Scientist: An exposed tyrosine on one of the target's strands sits in the middle of this site. The target is a bacterial DUF6036 domain-containing protein, and its partner is a 77-residue minibinder.

Target: MLTSPDFRDLLKIFKKHSIRYLVVGGYAVMKYSEPRFTKDLDVLIATDQENANGVYSALKEFGAPLENLTAEDFAHKGYFYQMGRPPLRVDIMMSIPGVDFDEVWQNREVVILDDLQIFFISRADLIRAKEASGRPQDKIDAENLKKAGQLD

Starting binder: DRILEEMEARKIELAREMLRAIQAGDKERLRALRAEHKEVERRYLERKYAAQAAGEADMGPVFGISDDYADAFLNSQ

Predicted starting complex, target first:
């Protein structure tokens, strides 16, 4: 599922910094429904100041380009940060529609890959976020996630 | 490339101004800032791709206000 070494390295550093994060987007859709191609690791983070400080420090340790940014930029809902080079991209999101981080964090799913715990948004919360989104692909994803959950 | 660096700094500051406009409830200002941010982003990408024609493209970082968040604010009462 998460096969890129760069994605695993980032998530290991997030663990080192005790970051509260959830994998969302394409990799989360793949977890709960049929495989599809995705180049992006999409991560939702908690935006309390302690977590934002940790994310900034983790990105700095990872070697992410942070010129002109500060830890405070990761503490406000509505912002996003994207990095990486084609074909791979990492999206750090400080919010997604329709859900509250603390609520969806409590419902998180844990996947273990090579002894690394990886935290995923739950199927139900992913559906809620996709339904609240204005994008047509997100509506399609929500319906597919519902269908796959009925077969489980 | 100093021009790319200046564009990166401007994009970041525009994103911060957009958040301030949202917090102030100022829809008209948000619309203007969002349009400016999109134009600077367009010019940044055009210059970056032209400068990297000979090698593997490095997309560089992007910092901004998510479209879903801005749209939710603009559509609110």
């Amino acid at each position: 599922m998460l096969t890129s070494p760069d994605f695993r390295d980032l998530l290991k550093i997030f663990k080192k910094h005790s970051i509260r994060y959830l994998v969302v987007g394409g990799y989360a859709v793949m977890k709960y429904s049929e495989p599809r191609f995705t180049k992006d690791l999409d991560v939702l983070i908690a935006t309390d100041q302690e977590n934002a400080n940790g994310v900034y420090s983790a990105l700095k340790e990872f070697g992410a380009p942070l010129e002109n940014l500060t830890a405070e930029d990761f503490a406000h809902k509505g912002y996003f940060y994207q990095m990486g080079r084609p074909p791979l991209r990492v999206d750090i999101m400080m919010s997604i529609p329709g859900v509250d981080f603390d609520e969806v964090w409590q419902n998180r799913e844990v996947v273990i890959l090579d002894d690394l715990q990886i935290f995923f948004i739950s199927r139900a919360d992913l559906i809620r976020a996709k339904e609240a989104s204005g994008r047509p692909q997100d509506k399609i994803d929500a319906e597919n996630l519902k269908k796959a959950g009925q077969l489980d | 490339d100093r021009i790319l660096e200046e564009m990166e700094a401007r994009k970041i500051e525009l994103a911060r101004e957009m958040l301030r406009a949202i917090q102030a409830g100022d829809k008209e200002r948000l619309r203007a800032l969002r349009a400016e941010h999109k134009e600077v982003e367009r010019r940044y990408l055009e210059r970056k791709y032209a400068a990297q024609a000979a090698g593997e493209a490095d997309m560089g970082p992007v910092f901004g206000i998510s479209d879903d968040y801005a749209d939710a604010f603009l559509n609110s009462q």

Colleague: That is Tyr79. The binder pairs a strand with the target's backbone beside it, and lays its first helix against target Asn68, Leu69 and Asp73. Every structure and outcome here is computed, with nothing measured in a lab.

Scientist: Binder Pro61, in that strand, touches target Pro65 and Tyr81. Does P61K damage the interface?

Colleague: No, predicted binding improves greatly, and this mutant becomes the parent. Lysine keeps those contacts, reaches Leu66, Glu67 and Leu69, and hydrogen-bonds to the Glu67 backbone. Its length and positive tip probably suit this partly greasy, partly acidic loop.

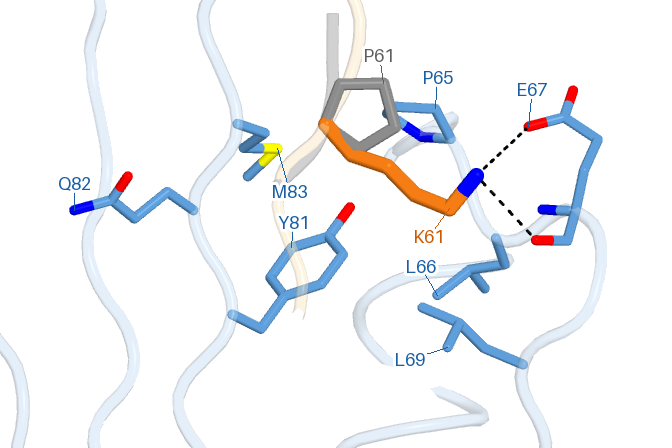
P61K near target Pro65, Glu67 and Tyr81, with the old side chain gray, the new one orange and target residues blue. Dashes in these pictures mark polar contacts in a single prediction; the text goes by what most predictions agree on, which may be fewer bonds.

Scientist: Binder Val62 rests on target Phe80, and binder Phe63 on Leu69, Asp73 and Tyr79. How would you describe the impact of V62I with F63Y?

Colleague: Strongly negative, most likely. The contacts persist, and Tyr63 even adds a hydrogen bond to the Asp73 backbone, so they don't explain the drop. Either mutation could be responsible.

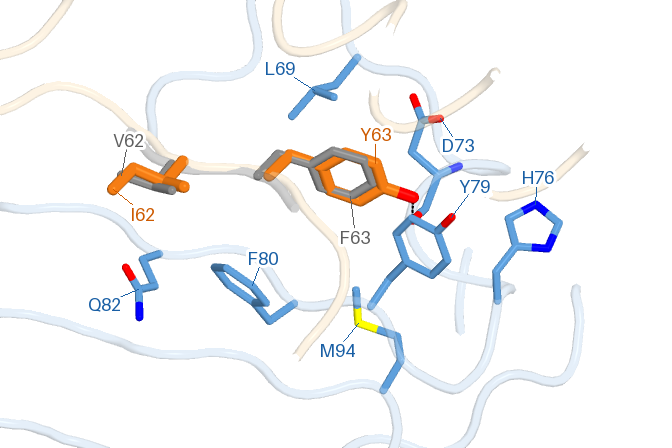
V62I and F63Y beside target Leu69, Asp73, Tyr79 and Phe80.

Scientist: Binder Lys48, in the second helix, has no lasting contact, while Gly60 pairs with the backbone of target Gly84. Would K48F with G60W be a step backward?

Colleague: No, a predicted step forward, and both carry on. Phe48 meets target Pro86. Trp60 keeps the pairing and spreads over Gln82, Met83, Gly84, Pro86 and Arg89. The rings plausibly cover unused surface, though their shares can't be separated.

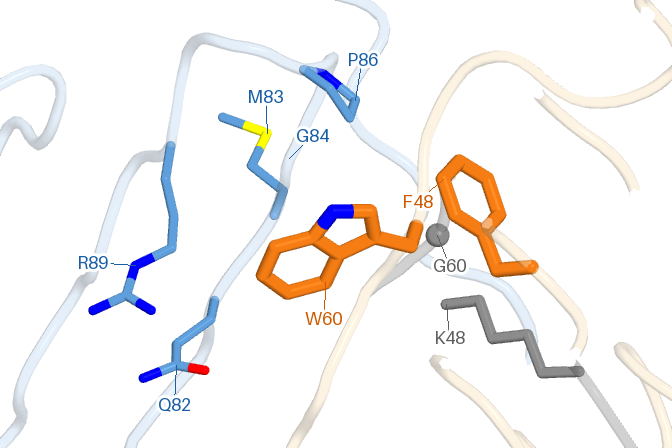
K48F and G60W by target Gln82, Gly84, Pro86 and Arg89.

Scientist: Binder Ser66, just past the strand, makes a backbone hydrogen bond to target Gly78. Weaker or stronger with S66Y?

Colleague: Much weaker, by prediction. Tyrosine keeps the bond and reaches Phe80 and Met93, but binder Phe48, Tyr49 and Trp60 all lose target Pro86. Bulk at one end may unseat the other.

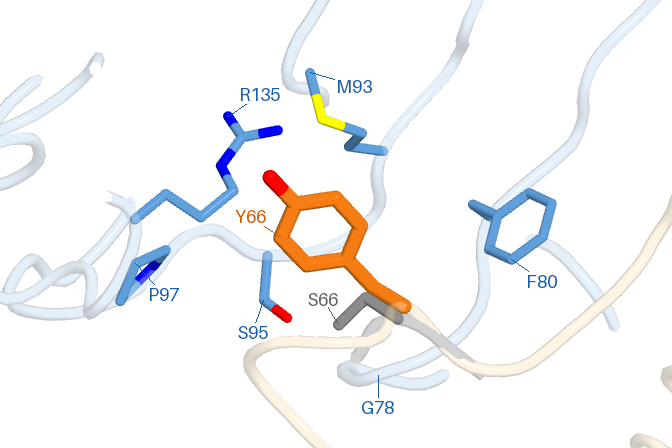
S66Y near target Gly78, Phe80 and Met93.

Scientist: Binder Ala15 grazes target Tyr79, and binder Asp68 touches Pro97. Briefly, how does A15M with D68S change binding?

Colleague: It erodes predicted binding sharply. Met15 settles on Tyr79 and Ser68 still touches Pro97, yet Phe48 and Trp60 leave target Pro86. The binder may sit slightly differently, through either mutation.

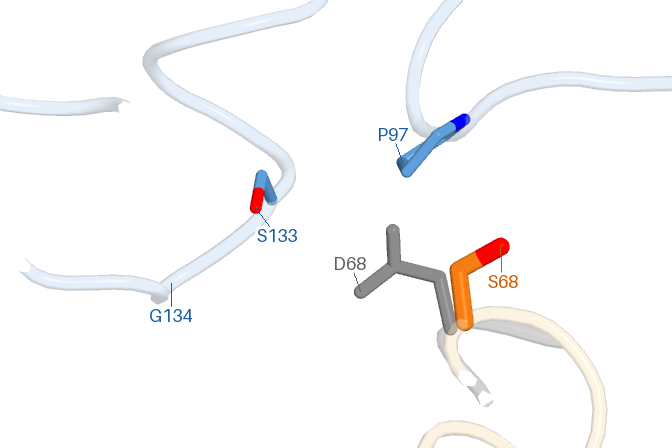
D68S near target Pro97 and Ser133.

Scientist: In the second helix, binder Glu41 has no stable partner and Gln52 touches target Pro86. Does E41R with Q52Y harm the interface?

Colleague: No, it likely benefits binding, and this becomes the parent. Tyr52 lies against Pro86 and hydrogen-bonds to its backbone, although Trp60 gives up that proline. Arg41 only brushes Gln82. Aromatic rings often stack well on proline, but neither mutation appears alone.

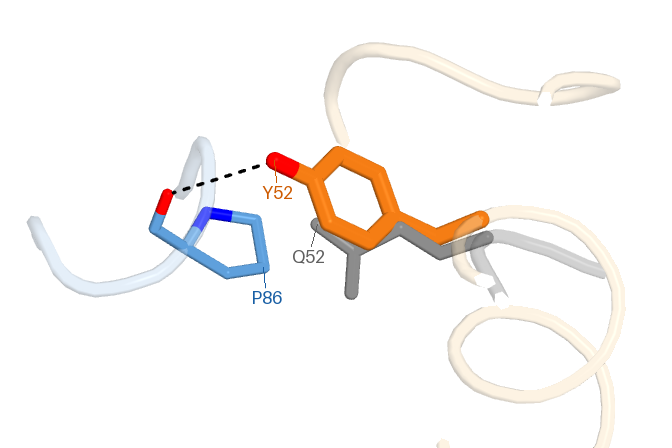
Q52Y beside target Pro86.

Scientist: Binder Phe63 now touches target Leu69, Asp73, Tyr79, Phe80 and Tyr81, and Gly64 pairs with the Phe80 backbone. What is the impact of F63W with G64A?

Colleague: Negative, most likely. Trp63 gains His76 and a hydrogen bond to the Asp73 backbone but loses Phe80 and Tyr81, while Ala64 presses against Phe80. Binder Asp68 also loses the parent's salt bridge to Arg135. The enlarged pair may fit less snugly.

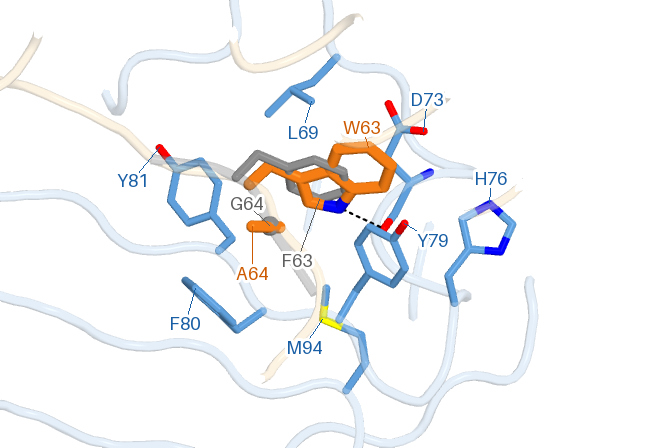
F63W and G64A among target Leu69, Asp73, His76, Tyr79 and Phe80.

Scientist: Binder Ala15 skims target Tyr79, and Asp68 holds Pro97 and Arg135. Is A15P with D68E a setback?

Colleague: Yes, predicted binding worsens greatly. The binder shifts, and neither new residue keeps a steady contact. Proline can disrupt a helix, but both Ala15 mutants also alter Asp68, so the cause stays open.

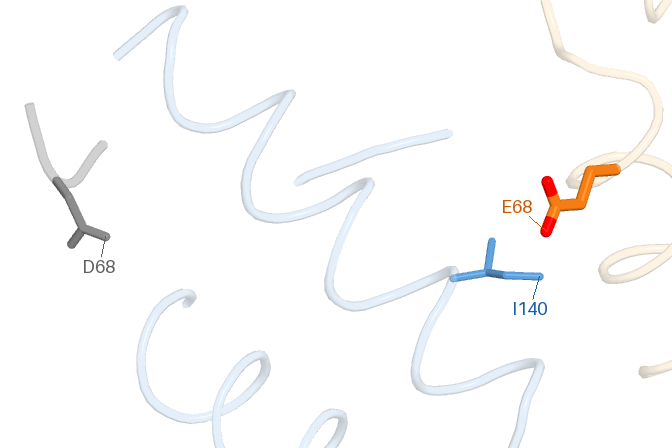
D68E near target Ile140, with the old binder overlaid on the new pose.

Scientist: Binder Ile65 leans on target Tyr79. Stronger or weaker with I65L?

Colleague: Neither, in the prediction, so the parent stays. Leucine keeps Tyr79 and adds Gly78. A similarly sized hydrophobic side chain apparently does the same job.

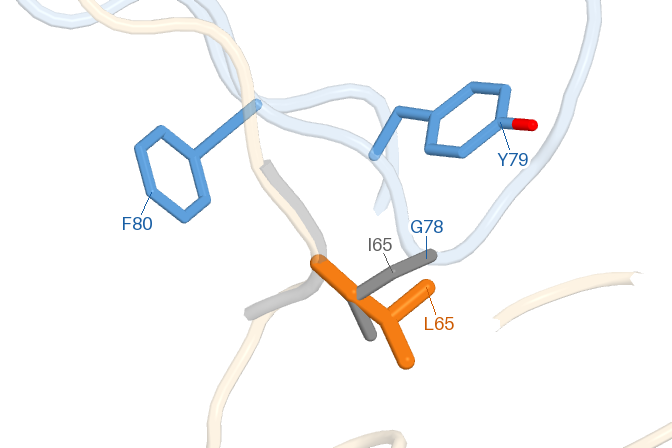
I65L beside target Gly78 and Tyr79.

Scientist: Binder Asp58 forms a salt bridge with target Arg85, as Asp68 does with Arg135. What does D58P with D68Y do to binding?

Colleague: It is expected to erode it. Pro58 only skims Gly84 and Arg85. Tyr68 hydrogen-bonds to Ser95 and the Ile96 backbone and touches Pro97, which perhaps cannot repay the lost charge pairs.

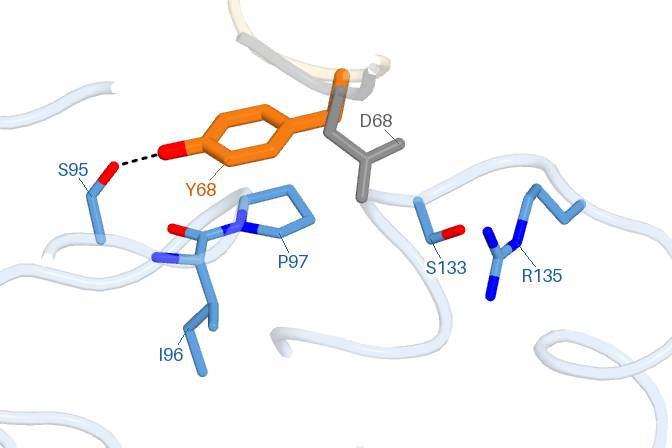
D68Y near target Ser95, Ile96, Pro97 and Arg135.

Scientist: Binder Trp60 covers target Gln82, Met83, Gly84 and Arg89, and Ile65 touches Tyr79. Does W60T with I65H hurt?

Colleague: Yes, binding likely suffers. Thr60 hydrogen-bonds to Gly84 but surrenders the broad coverage, and binder Lys61 loses Leu66 and Tyr81. His65 touches Gly78 and Tyr79. The missing ring is a plausible cause, though histidine's polarity could matter too.

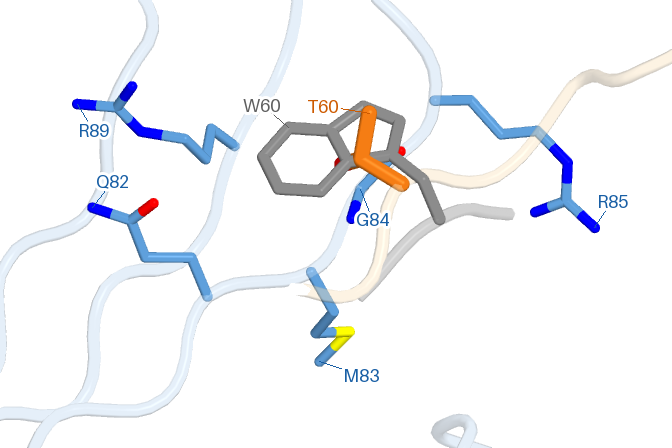
W60T by target Gln82, Met83, Gly84 and Arg89.

Scientist: Binder Val62 sits on target Phe80, and Tyr69 on Lys77 and Gly78. How would you rate V62T with Y69D?

Colleague: Negative, most likely. Thr62 keeps valine's contacts. Asp69 hydrogen-bonds to Ser95 and the Gly78 backbone but leaves Lys77. Both mutations trade nonpolar surface for polar groups, which may cost more to bury.

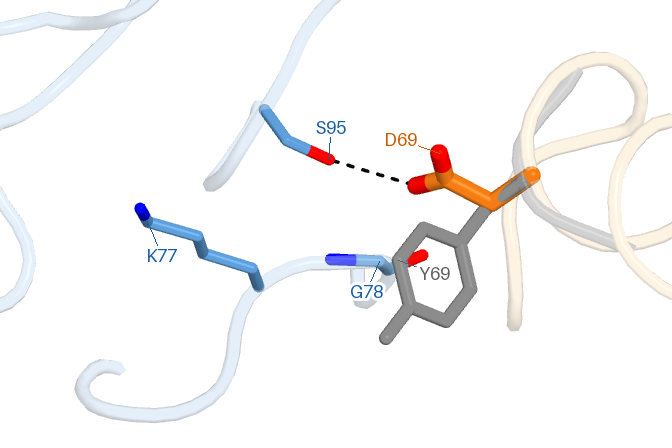
Y69D near target Lys77, Gly78 and Ser95.

Scientist: Binder Lys61 spans the target loop from Pro65 to Leu69, now with a salt bridge to Glu67, and Gly64 pairs with Phe80. Would K61V with G64W be a step back?

Colleague: Yes, modelled binding worsens. Val61 retains only Pro65 and Tyr81, much like the original proline. Trp64 lies on Phe80 and Gln82, while binder Val62 and Phe63 lose Phe80. Lost reach and crowding could both contribute.

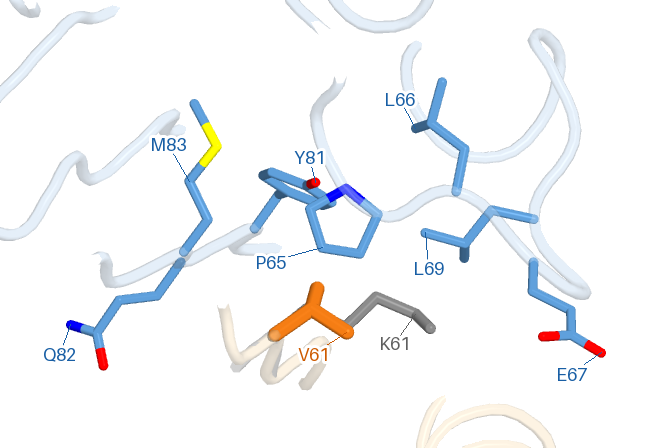
K61V near target Pro65, Glu67 and Tyr81.

Scientist: Binder Phe48 touches target Pro86, and Phe63 nestles between Leu69 and the target strand. Weaker or stronger with F48I and F63M?

Colleague: Weaker, as predicted binding goes. Ile48 makes no lasting contact, and Met63 misses Phe80 and Tyr81. Tyrosine and tryptophan at 63 miss them too, hinting that phenylalanine's shape fits best, though each came with another mutation.

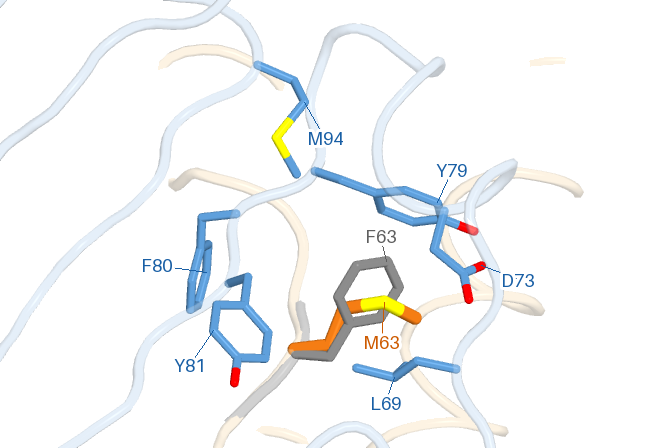
F63M among target Leu69, Tyr79, Phe80 and Tyr81.

Scientist: Binder Ala9 is just within reach of target Asn68, and Met59 touches Pro65, Met83, Gly84 and Arg85. How does A9L with M59I change binding?

Colleague: Predicted binding falls steeply. The binder adopts a different pose, with Ile59 against target Ser4, Phe7 and Leu88, and Leu9 without a steady partner. Branched isoleucine may not fit where flexible methionine does, but A9L could equally be the trigger.

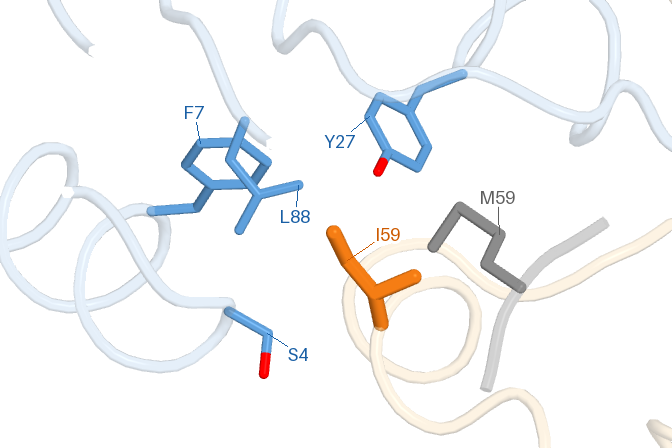
M59I near target Ser4, Phe7 and Leu88, with the old binder overlaid on the new pose.

Scientist: Binder Gly64 meets target Phe80 through its backbone. Does G64L damage the interface?

Colleague: Yes, binding likely suffers. Leucine keeps the pairing and touches Phe80 and Gln82, but binder Val62 and Phe63 lose Phe80. As with alanine and tryptophan, a side chain here seems to compete with its neighbors for that ring.

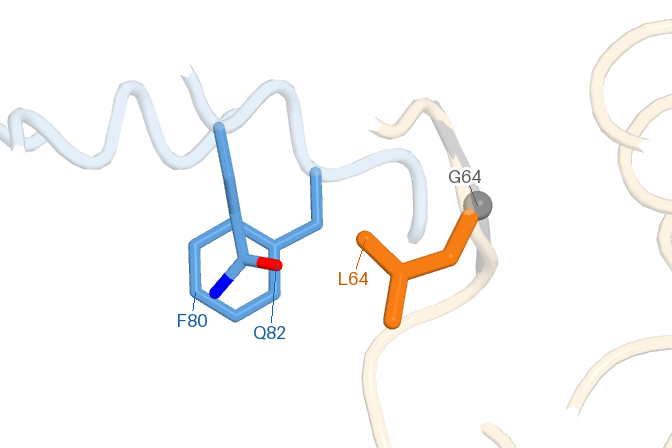
G64L beside target Phe80 and Gln82.

Scientist: Which design is best overall?

Colleague: The parent carrying E41R, K48F, Q52Y, G60W and P61K. Its modelled interface is confident, and its predicted binding far exceeds the start's.

Final binder: DRILEEMEARKIELAREMLRAIQAGDKERLRALRAEHKEVRRRYLERFYAAYAAGEADMWKVFGISDDYADAFLNSQ

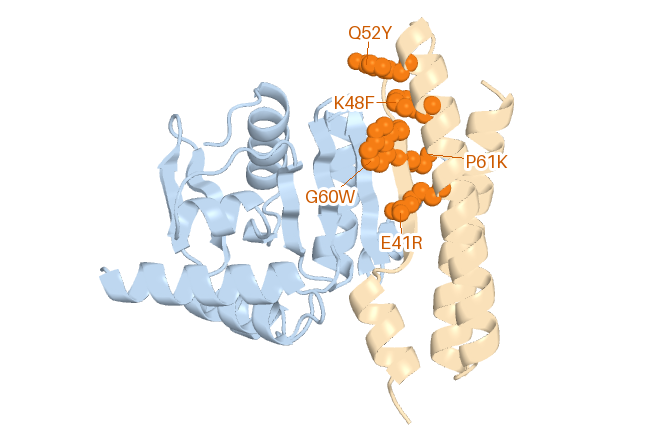
The final complex, with the target pale blue, the binder pale orange and the mutated side chains as orange spheres.

Scientist: So what does this target want?

Colleague: The predictions favor a binder strand paired along target Gly78 to Gly84. The best-supported choices are lysine at binder position 61, reaching toward Glu67, glycine at 64, and a small residue like serine at 66. Isoleucine or leucine serves at 65, against Tyr79.

Paired mutations suggest, less firmly, tryptophan at 60, valine at 62, phenylalanine at 63, and aromatics at 48 and 52 around target Pro86. They also favor keeping Met59, Tyr69, and the aspartates at 58 and 68 that face target arginines. Binder Ile12, Arg16 and Leu19 anchor the first helix but go untested.

The predictions disfavor bulk at 64 or 66, and probably proline within that helix. New contacts often fail to help when established ones disappear elsewhere.